The target was bacterial S-adenosylmethionine decarboxylase proenzyme.

Target sequence: MVENKYIFHNTPAADRGLEQNHSDSNALGHQLMVEYYGCSPELLNDKAHIRGAMLEAASATGATVVGEVFHGFSPHGISGVVVIAESHLAIHTWPEYGYAALDLFTCGDVVDPYKGFDLLRRELGAVRFEVREFFRGRLKPLSGRIRHKPSIVEE

Starting minibinder sequence: GEFKPPEFRILVIRDKKTGRVLPELPMDLHPDNIDSEETEEFFREVAKVFFPDIPEDDIELELR

In silico complex, binder last:
Amino acid sequence: MVENKYIFHNTPAADRGLEQNHSDSNALGHQLMVEYYGCSPELLNDKAHIRGAMLEAASATGATVVGEVFHGFSPHGISGVVVIAESHLAIHTWPEYGYAALDLFTCGDVVDPYKGFDLLRRELGAVRFEVREFFRGRLKPLSGRIRHKPSIVEE
Amino acid sequence: GEFKPPEFRILVIRDKKTGRVLPELPMDLHPDNIDSEETEEFFREVAKVFFPDIPEDDIELELR
């Protein structure tokens, strides 16, 4: 049975009080936690391939890569981190199960983690995936609550 | 099923000399190697990418 799964979390509870003391930005932390299933075991144990795919994924998000670390574990499995400006991507692979876990943490409006997720889905040969999406930091209040005039009841 | 799901943890990197705590690094980790020396070396390499000017002896790692 193959079934893709998306789980969305619009407002992380941990950010209620933090209003972005960074240069007046409404900076949105955007996190994808991805599980890839049915991946190619050979690709998942190929450190050079995992490194290349992760660097391409980081570039596809529009982020600037600062550095990267990849390590092959005995008897198998790759762990890797790509450092991008003020954030990172992390992957860990289980070639013996055809499974990989990807954590994509991005900041800024011009960065799209779904492009990294989708590129890796293809590069790993994933048959199925599950994605959990979180947003960190509060966007400007999107509610028309700015029209918070007592004479207008919108909600 | 013998598959062990990933363990979500937060890597915290601290400069022992100044007490400065660097941005937290959440990640999913392989439960079979989470406490291994290989994983600690991997974390130290990550710390050096973020903070190449901190001497290795001054880096303190904590996995939450």
């Amino acid at each position: 049975m193959v079934e893709n799964k998306y789980i969305f979390h619009n407002t992380p509870a941990a950010d209620r009080g933090l209003e972005q003391n960074h240069s007046d930005s409404n900076a949105l932390g955007h996190q994808l936690m991805v599980e890839y299933y049915g991946c190619s075991p050979e690709l998942l144990n190929d450190k050079a391939h995992i490194r290349g795919a992760m660097l391409e994924a980081a570039s596809a998000t529009g982020a600037t890569v600062v550095g990267e670390v990849f390590h092959g574990f005995s008897p198998h499995g790759i762990s890797g981190v790509v450092v991008i400006a003020e954030s990172h991507l992390a992957i860990h692979t289980w070639p013996e199960y055809g499974y990989a876990a990807l954590d994509l943490f991005t900041c800024g409006d011009v960065v799209d983690p779904y492009k990294g997720f989708d590129l890796l889905r293809r590069e790993l040969g994933a048959v199925r995936f599950e994605v959990r999406e979180f947003f960190r930091g509060r966007l400007k209040p999107l509610s028309g609550r700015i029209r918070h005039k007592p004479s207008i009841v919108e909600e | 099923g013998e598959f062990k799901p990933p363990e979500f943890r937060i890597l915290v990197i601290r400069d022992k000399k100044t007490g400065r705590v660097l941005p937290e690094l959440p990640m999913d980790l392989h439960p079979d190697n989470i406490d291994s020396e290989e994983t600690e070396e991997f974390f130290r390499e990550v710390a050096k990418v973020f903070f190449p000017d901190i001497p290795e002896d001054d880096i303190e790692l904590e996995l939450r």

All structures and binding effects here were model predictions, and experiments might show something different.

The first design changed the binder's Phe42 to Val. From the helix, the phenyl ring had rested against target Val69, Ser79, Gly80 and Val81. The change was predicted to be beneficial, and this design became the parent. Valine kept Val69 and reached target His71, while binder Glu24 formed a salt bridge with target Arg136. A compact side chain may have let the helix settle more comfortably.

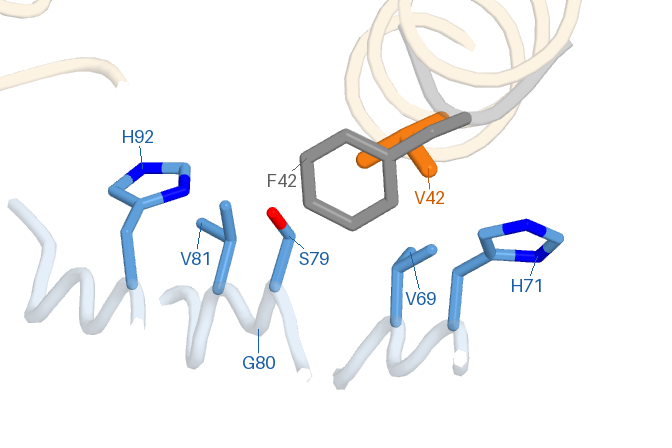
Phe42 to Val is shown near target Val69, His71 and Val81, with the old side chain gray, the new one orange and target residues blue. Each close-up shows one of several predicted models, with close polar atoms joined by dashes; a bond that most other predictions lack is treated as absent in the text.

Next came Asp28 to Pro, in the binder's second strand. The aspartate had made backbone hydrogen bonds to target His92 and Asp103, with its charge close to that of Asp103. Predicted affinity was higher, and the proline was kept. The binder repositioned, setting the ring against target Ala90, Ile91, His92, Ala101 and Leu102. Relief of charge repulsion and added nonpolar contact probably outweighed the lost hydrogen bonds.

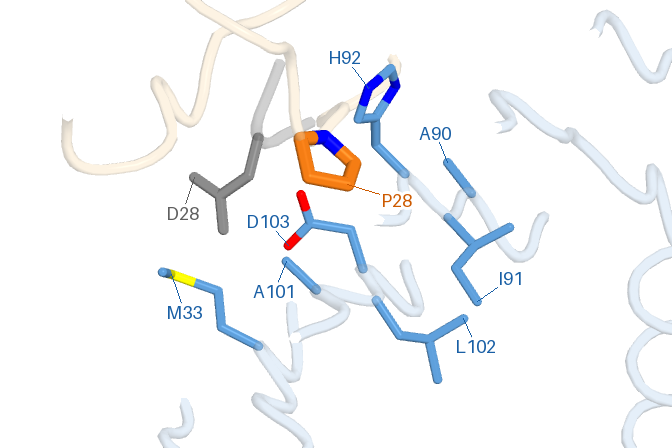
Asp28 to Pro is shown with target Ala90, His92, Ala101 and Asp103.

The following design paired Leu25 to Met with Phe50 to Met. The leucine had touched target His88, and the phenylalanine target Val83. Together the changes were predicted to be neutral, so the parent stayed. Each methionine kept its predecessor's partner, suggesting that flexible hydrophobic side chains could do much the same job.

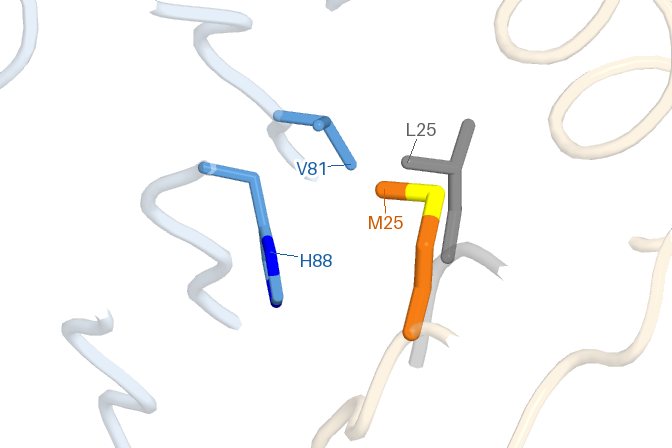
Leu25 to Met is shown beside target Val81 and His88.

Then binder Pro23, a strand residue with no lasting target contact, was changed to Tyr. This gave a predicted gain and a new parent. Tyrosine lay against target His88 and hydrogen-bonded to it, while binder Leu25 reached target Val81. Binder Pro26 lost a backbone hydrogen bond to His88, but an aromatic ring with a polar tip apparently more than compensated.

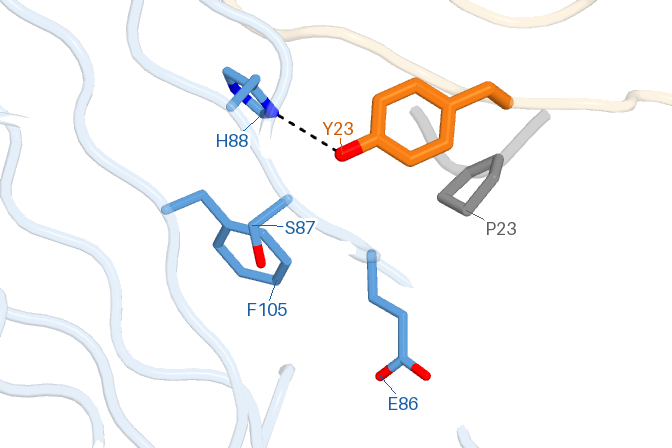
Pro23 to Tyr is shown with target Glu86, Ser87, His88 and Phe105.

Another design took Phe50, the helix residue facing target Val83, to Trp. The predicted loss was large. Tryptophan added contact with target His88 and a hydrogen bond to the Ser87 backbone, but the binder moved, pulling its Leu25 off target Val81 and its Pro28 off Ala90 and Ile91. The bigger ring seemed to fit only at the strand's expense.

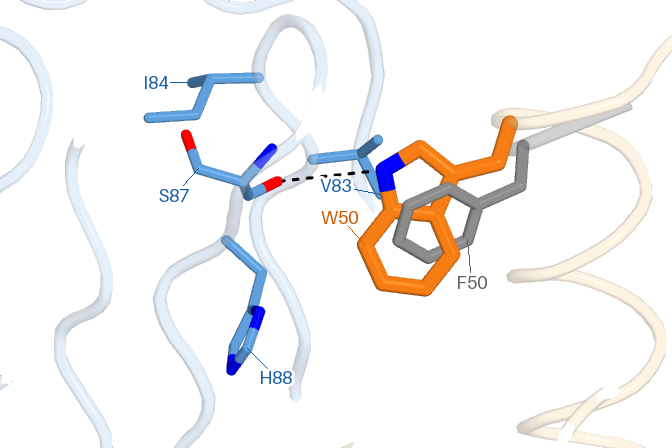
Phe50 to Trp is shown with target Val83, Ser87 and His88.

Also in the helix, Glu38 was changed to Tyr. The glutamate had hydrogen-bonded to target His71 and leaned on both His71 and Phe73. The change was predicted to be strongly deleterious. Tyrosine retained only Phe73, suggesting that a flexible hydrogen-bond acceptor for the histidine was worth more here than an aromatic ring.

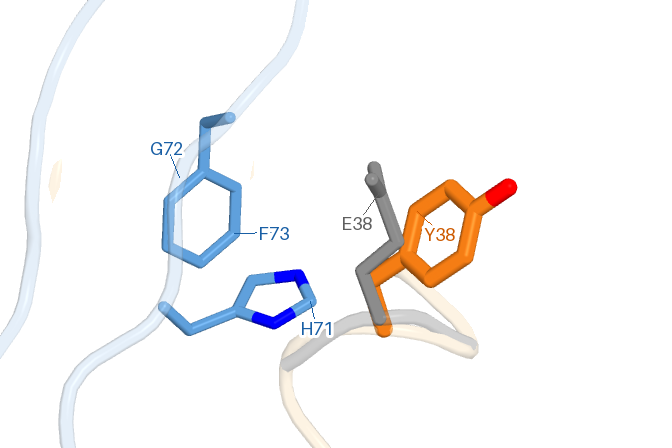
Glu38 to Tyr is shown with target His71, Gly72 and Phe73.

Two strand changes came together next, Leu25 to Met and Met27 to Trp. Leu25 had contacted target Val81 and His88, while Met27 had only grazed Val81 and Ala90. Predicted affinity rose, and both were carried forward. Met25 kept the leucine's partners, and Trp27 lay against target Val81 and His92. The binder resettled, with its Pro28 leaving target Ala90, Ile91 and Ala101 and meeting Trp94. The indole plausibly filled underused space, though this design could not apportion credit.

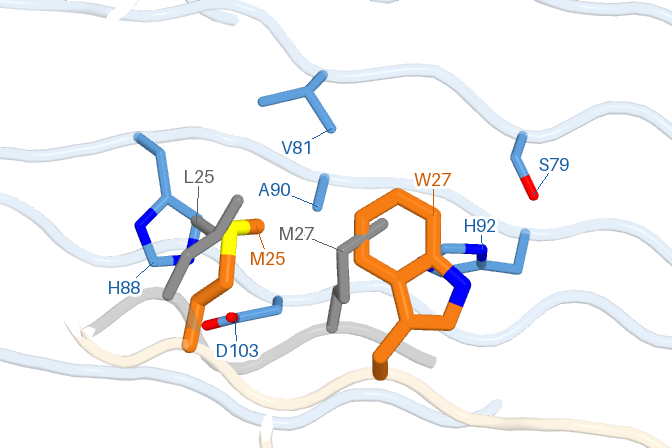
Leu25 to Met and Met27 to Trp are shown with target Val81, His88, Ala90 and His92.

Binder Trp27, now bridging target Val81 and His92, was then changed to Ser. A large predicted loss followed. Serine scarcely reached target His92 and Asp103, and as the binder moved, its Pro28 left target Trp94 and its Phe50 left His88. This supported the idea that a large side chain at 27 helped seat the strand.

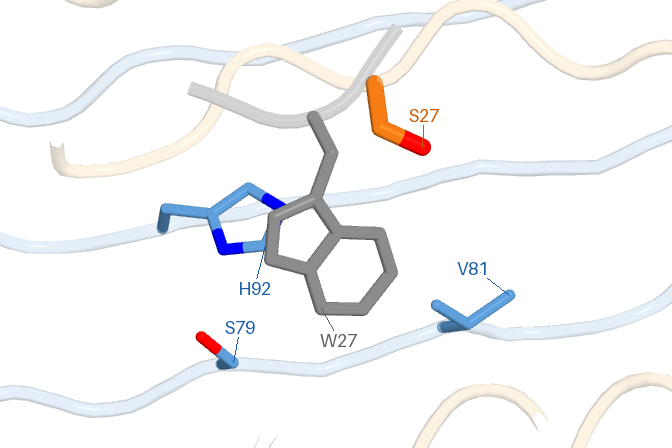
Trp27 to Ser is shown with target Ser79, Val81 and His92.

The next design returned Tyr23 to Pro, replacing the ring that had touched and hydrogen-bonded to target His88. Predicted affinity was far lower. Proline found no stable partner, and in the altered arrangement binder Trp27 lost target His92. New hydrogen bonds elsewhere, including one from the Pro26 backbone to target His88, apparently could not replace the tyrosine.

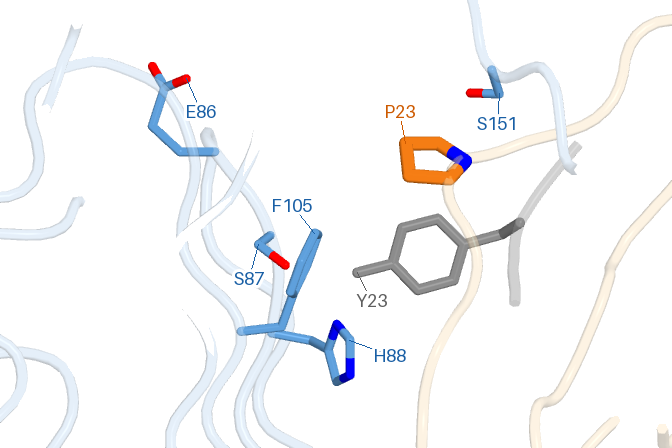
Tyr23 to Pro is shown with target Glu86, Ser87, His88 and Phe105.

Changing Tyr23 to Phe removed only the hydroxyl from that same partner of target His88. This was predicted to be deleterious. The ring still met the histidine, but the hydrogen bond was gone, so the hydroxyl likely contributed something of its own.

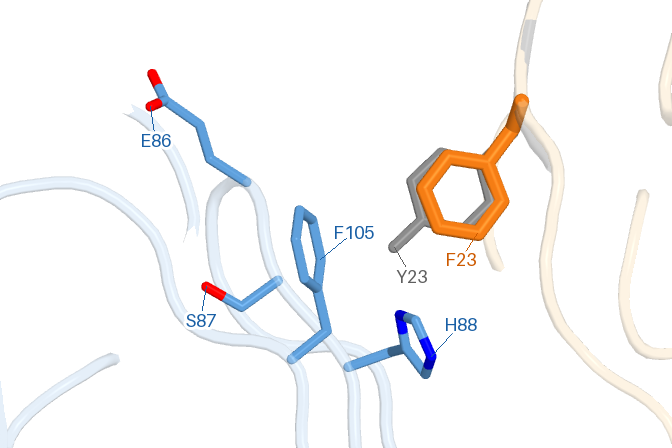
Tyr23 to Phe is shown with target His88 and nearby Glu86, Ser87 and Phe105.

Back in the helix, Val42 to Ile was combined with Phe50 to Leu. Val42 had touched target His71, and Phe50 target Val83 and His88. The pair brought a predicted loss. Ile42 added target Phe73, but Leu50 lacked His88, and the binder slid so that its Val49 left target Val69. Extra bulk at 42 or shorter reach at 50 could have been responsible.

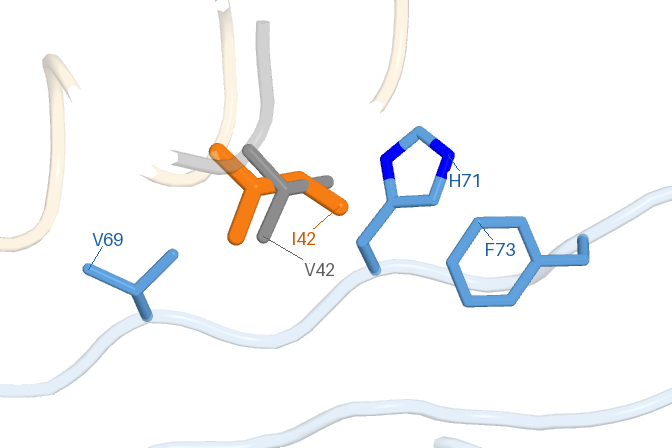
Val42 to Ile is shown with target Val69, His71 and Phe73.

Near the binder's N terminus, Phe3 was changed to Ala. Its ring had sat among target Tyr37, Tyr97 and Tyr99. Predicted affinity was about the same, and the parent was retained. Alanine kept only Tyr97, while binder Lys4 and Pro28 gained backbone hydrogen bonds to target Tyr97 and His92, respectively. Either these compensated, or the aromatic cluster had contributed little.

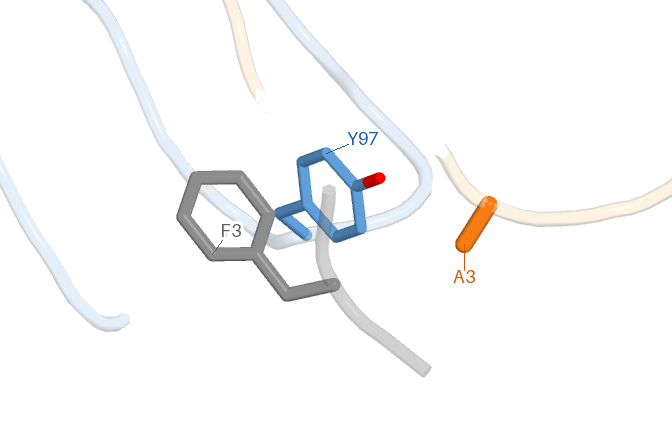
Phe3 to Ala is shown beside target Tyr97, with the old binder laid onto the new pose.

In the loop after the second strand, one design made His30 to Ser and Asn33 to Arg. The histidine had rested on target Trp94, and the asparagine had no consistent partner. The combination was predicted to be beneficial and became the parent. Ser30 stayed against Trp94 and hydrogen-bonded to it. Arg33 lay along target Phe73 and Trp94 and hydrogen-bonded to the Thr93 backbone. Arginine's long chain and flat, charged tip generally suit aromatic surroundings, but either change could have helped.

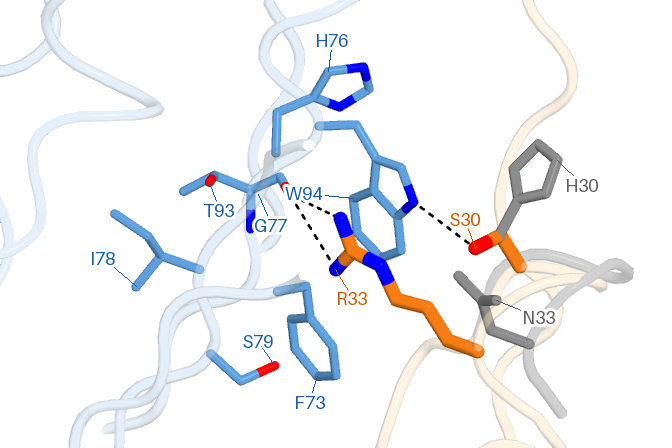
His30 to Ser and Asn33 to Arg are shown with target Phe73, Thr93 and Trp94.

Glu24 to Gly was then tried with Val42 to Pro. The glutamate had brushed target His9 and Asn10, and the valine had contacted target His71. The predicted loss was severe. Gly24 had no steady partner, Pro42 kept His71, and the binder sat differently. The contacts explained little, although glycine can loosen a strand and proline can distort a helix.

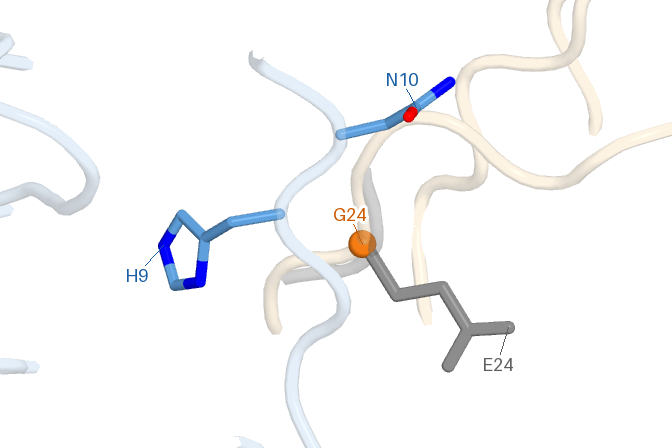
Glu24 to Gly is shown near target His9 and Asn10.

Two loop changes followed, Val21 to Ile and Ser30 to Pro. Val21 had made no regular target contact, whereas Ser30 had touched and hydrogen-bonded to target Trp94. Predicted affinity fell. Ile21 likewise found no partner, and Pro30 touched Trp94 without the hydrogen bond. Binder Arg33 left target Trp94 and the Thr93 backbone for the His76 backbone. Proline may have reshaped the loop, though it was not tested alone.

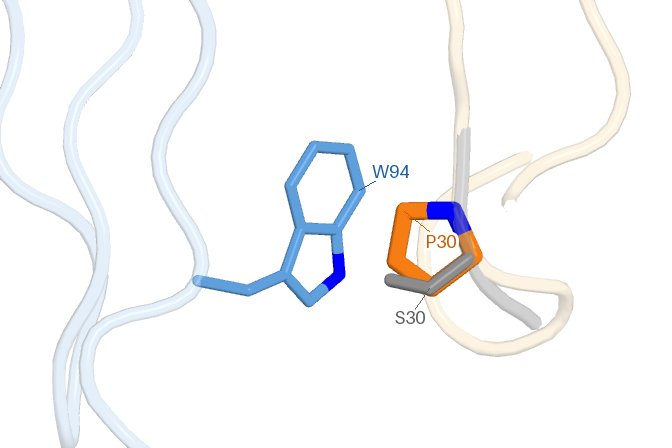
Ser30 to Pro is shown against target Trp94.

Another pair was Arg33 to Leu and Ser36 to Trp. The arginine had engaged target Phe73, Trp94 and the Thr93 backbone, while the serine had only skimmed Phe73. This design was predicted to be strongly deleterious. The binder moved, Leu33 kept only Trp94, and Trp36 made no lasting contact. Losing arginine's reach and hydrogen bond was a plausible cause, but so was the added bulk at 36.

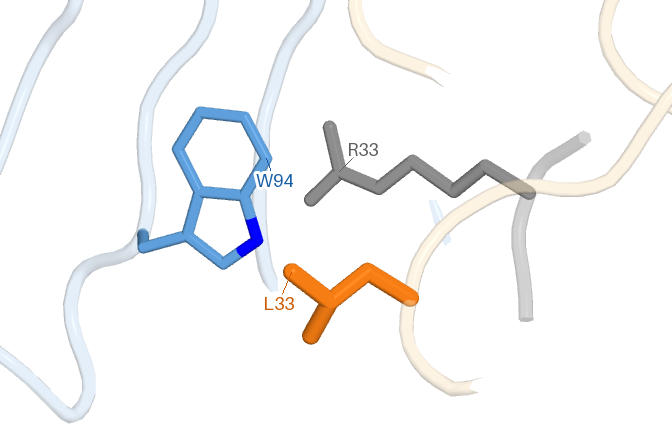
Arg33 to Leu is shown beside target Trp94, with the old binder laid onto the new pose.

Phe3 to Tyr then came with Ser36 to Ala. Phe3 had contacted target Tyr37, Tyr97 and Tyr99, and Ser36 had been at the edge of target Phe73. The result was a predicted loss. With the binder displaced, Tyr3 kept only Tyr97 and Ala36 had no stable partner. Alanine at 3 had lost the same contacts without penalty, so those losses alone did not explain the outcome.

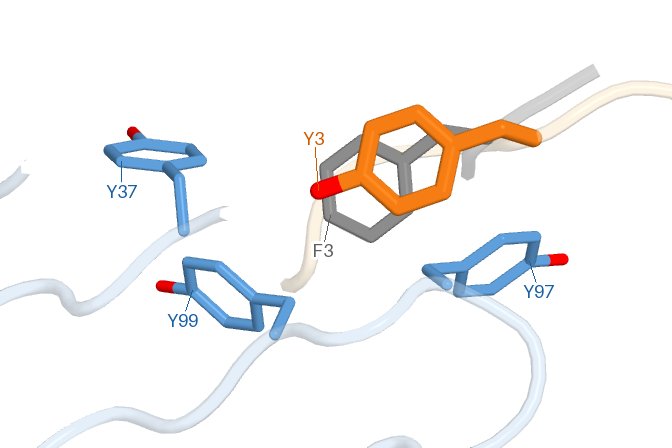
Phe3 to Tyr is shown with target Tyr37, Tyr97 and Tyr99.

In the binder's first strand, Ile10, which had leaned on target Tyr6, was changed to Asp. Predicted affinity was lower. Aspartate made no steady contact, and the binder shifted, separating its Ser30 from target Trp94. A short, charged side chain was probably a poor substitute both against the tyrosine ring and within a strand.

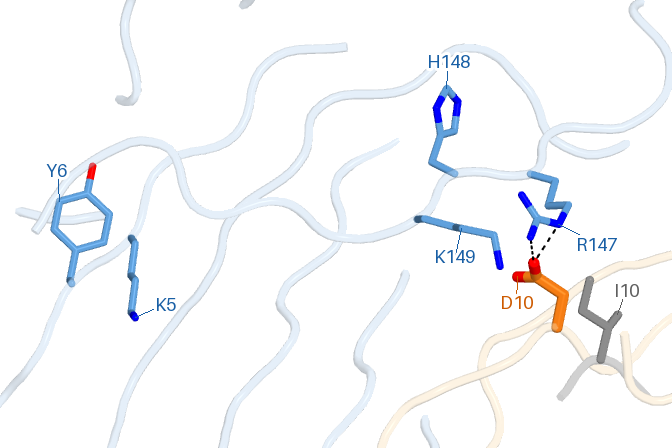
Ile10 to Asp is shown with target Lys5, Tyr6, Arg147 and Lys149.

Tyr23 to Phe was tried again in the newer parent, where tyrosine still touched and hydrogen-bonded to target His88. This time there was a large predicted loss. The ring contact survived without the hydrogen bond, the binder moved, and its Phe3 left target Tyr37. In both parents, then, the hydroxyl appeared to matter.

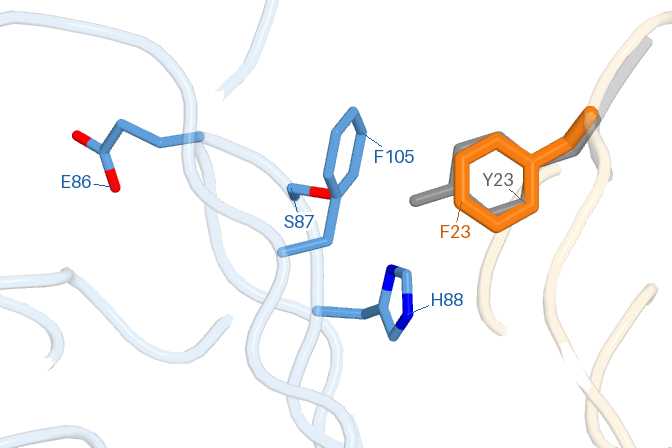
Tyr23 to Phe in the newer parent is shown with target Glu86, Ser87, His88 and Phe105.

The best design overall was the one that introduced Ser30 and Arg33, and it also carried Tyr23, Met25, Trp27, Pro28 and Val42. Its predicted affinity was far higher than the starting binder's, and its interface was modelled with confidence.

Final sequence: GEFKPPEFRILVIRDKKTGRVLYEMPWPLSPDRIDSEETEEVFREVAKVFFPDIPEDDIELELR

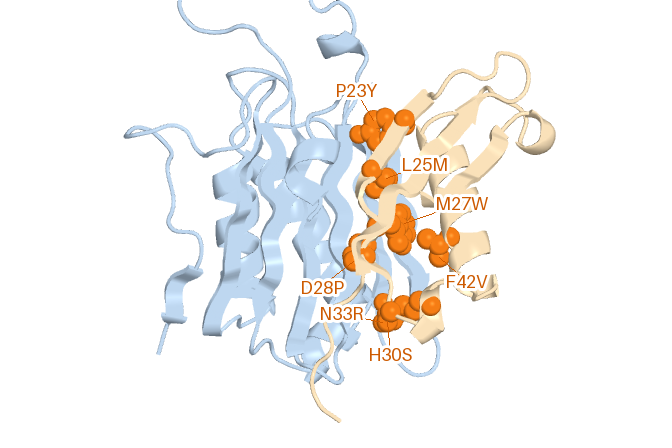
The whole final complex is shown with the target pale blue, the binder pale orange and the side chains that differ from the start as orange spheres.

Against this target, the predictions favored a binder strand with tyrosine at 23 to hydrogen-bond to target His88, a hydrophobic residue at 25, a large ring at 27 against target Val81 and His92, and proline at 28. In the following loop, they favored Ser30 and Arg33 together around target Trp94 and Phe73. The helix did best with glutamate at 38 for target His71, compact valine at 42, and phenylalanine, or perhaps methionine, at 50 against target Val83. Isoleucine at 10 suited target Tyr6, while the ring at 3 appeared dispensable.

The predictions disfavored a negative charge at 28 beside target Asp103, aspartate at 10, removal of the hydroxyl at 23, serine at 27, tyrosine at 38 and tryptophan at 50. Proline at 30 or 42, glycine at 24 and leucine at 33 also looked risky, though each was seen only alongside another change.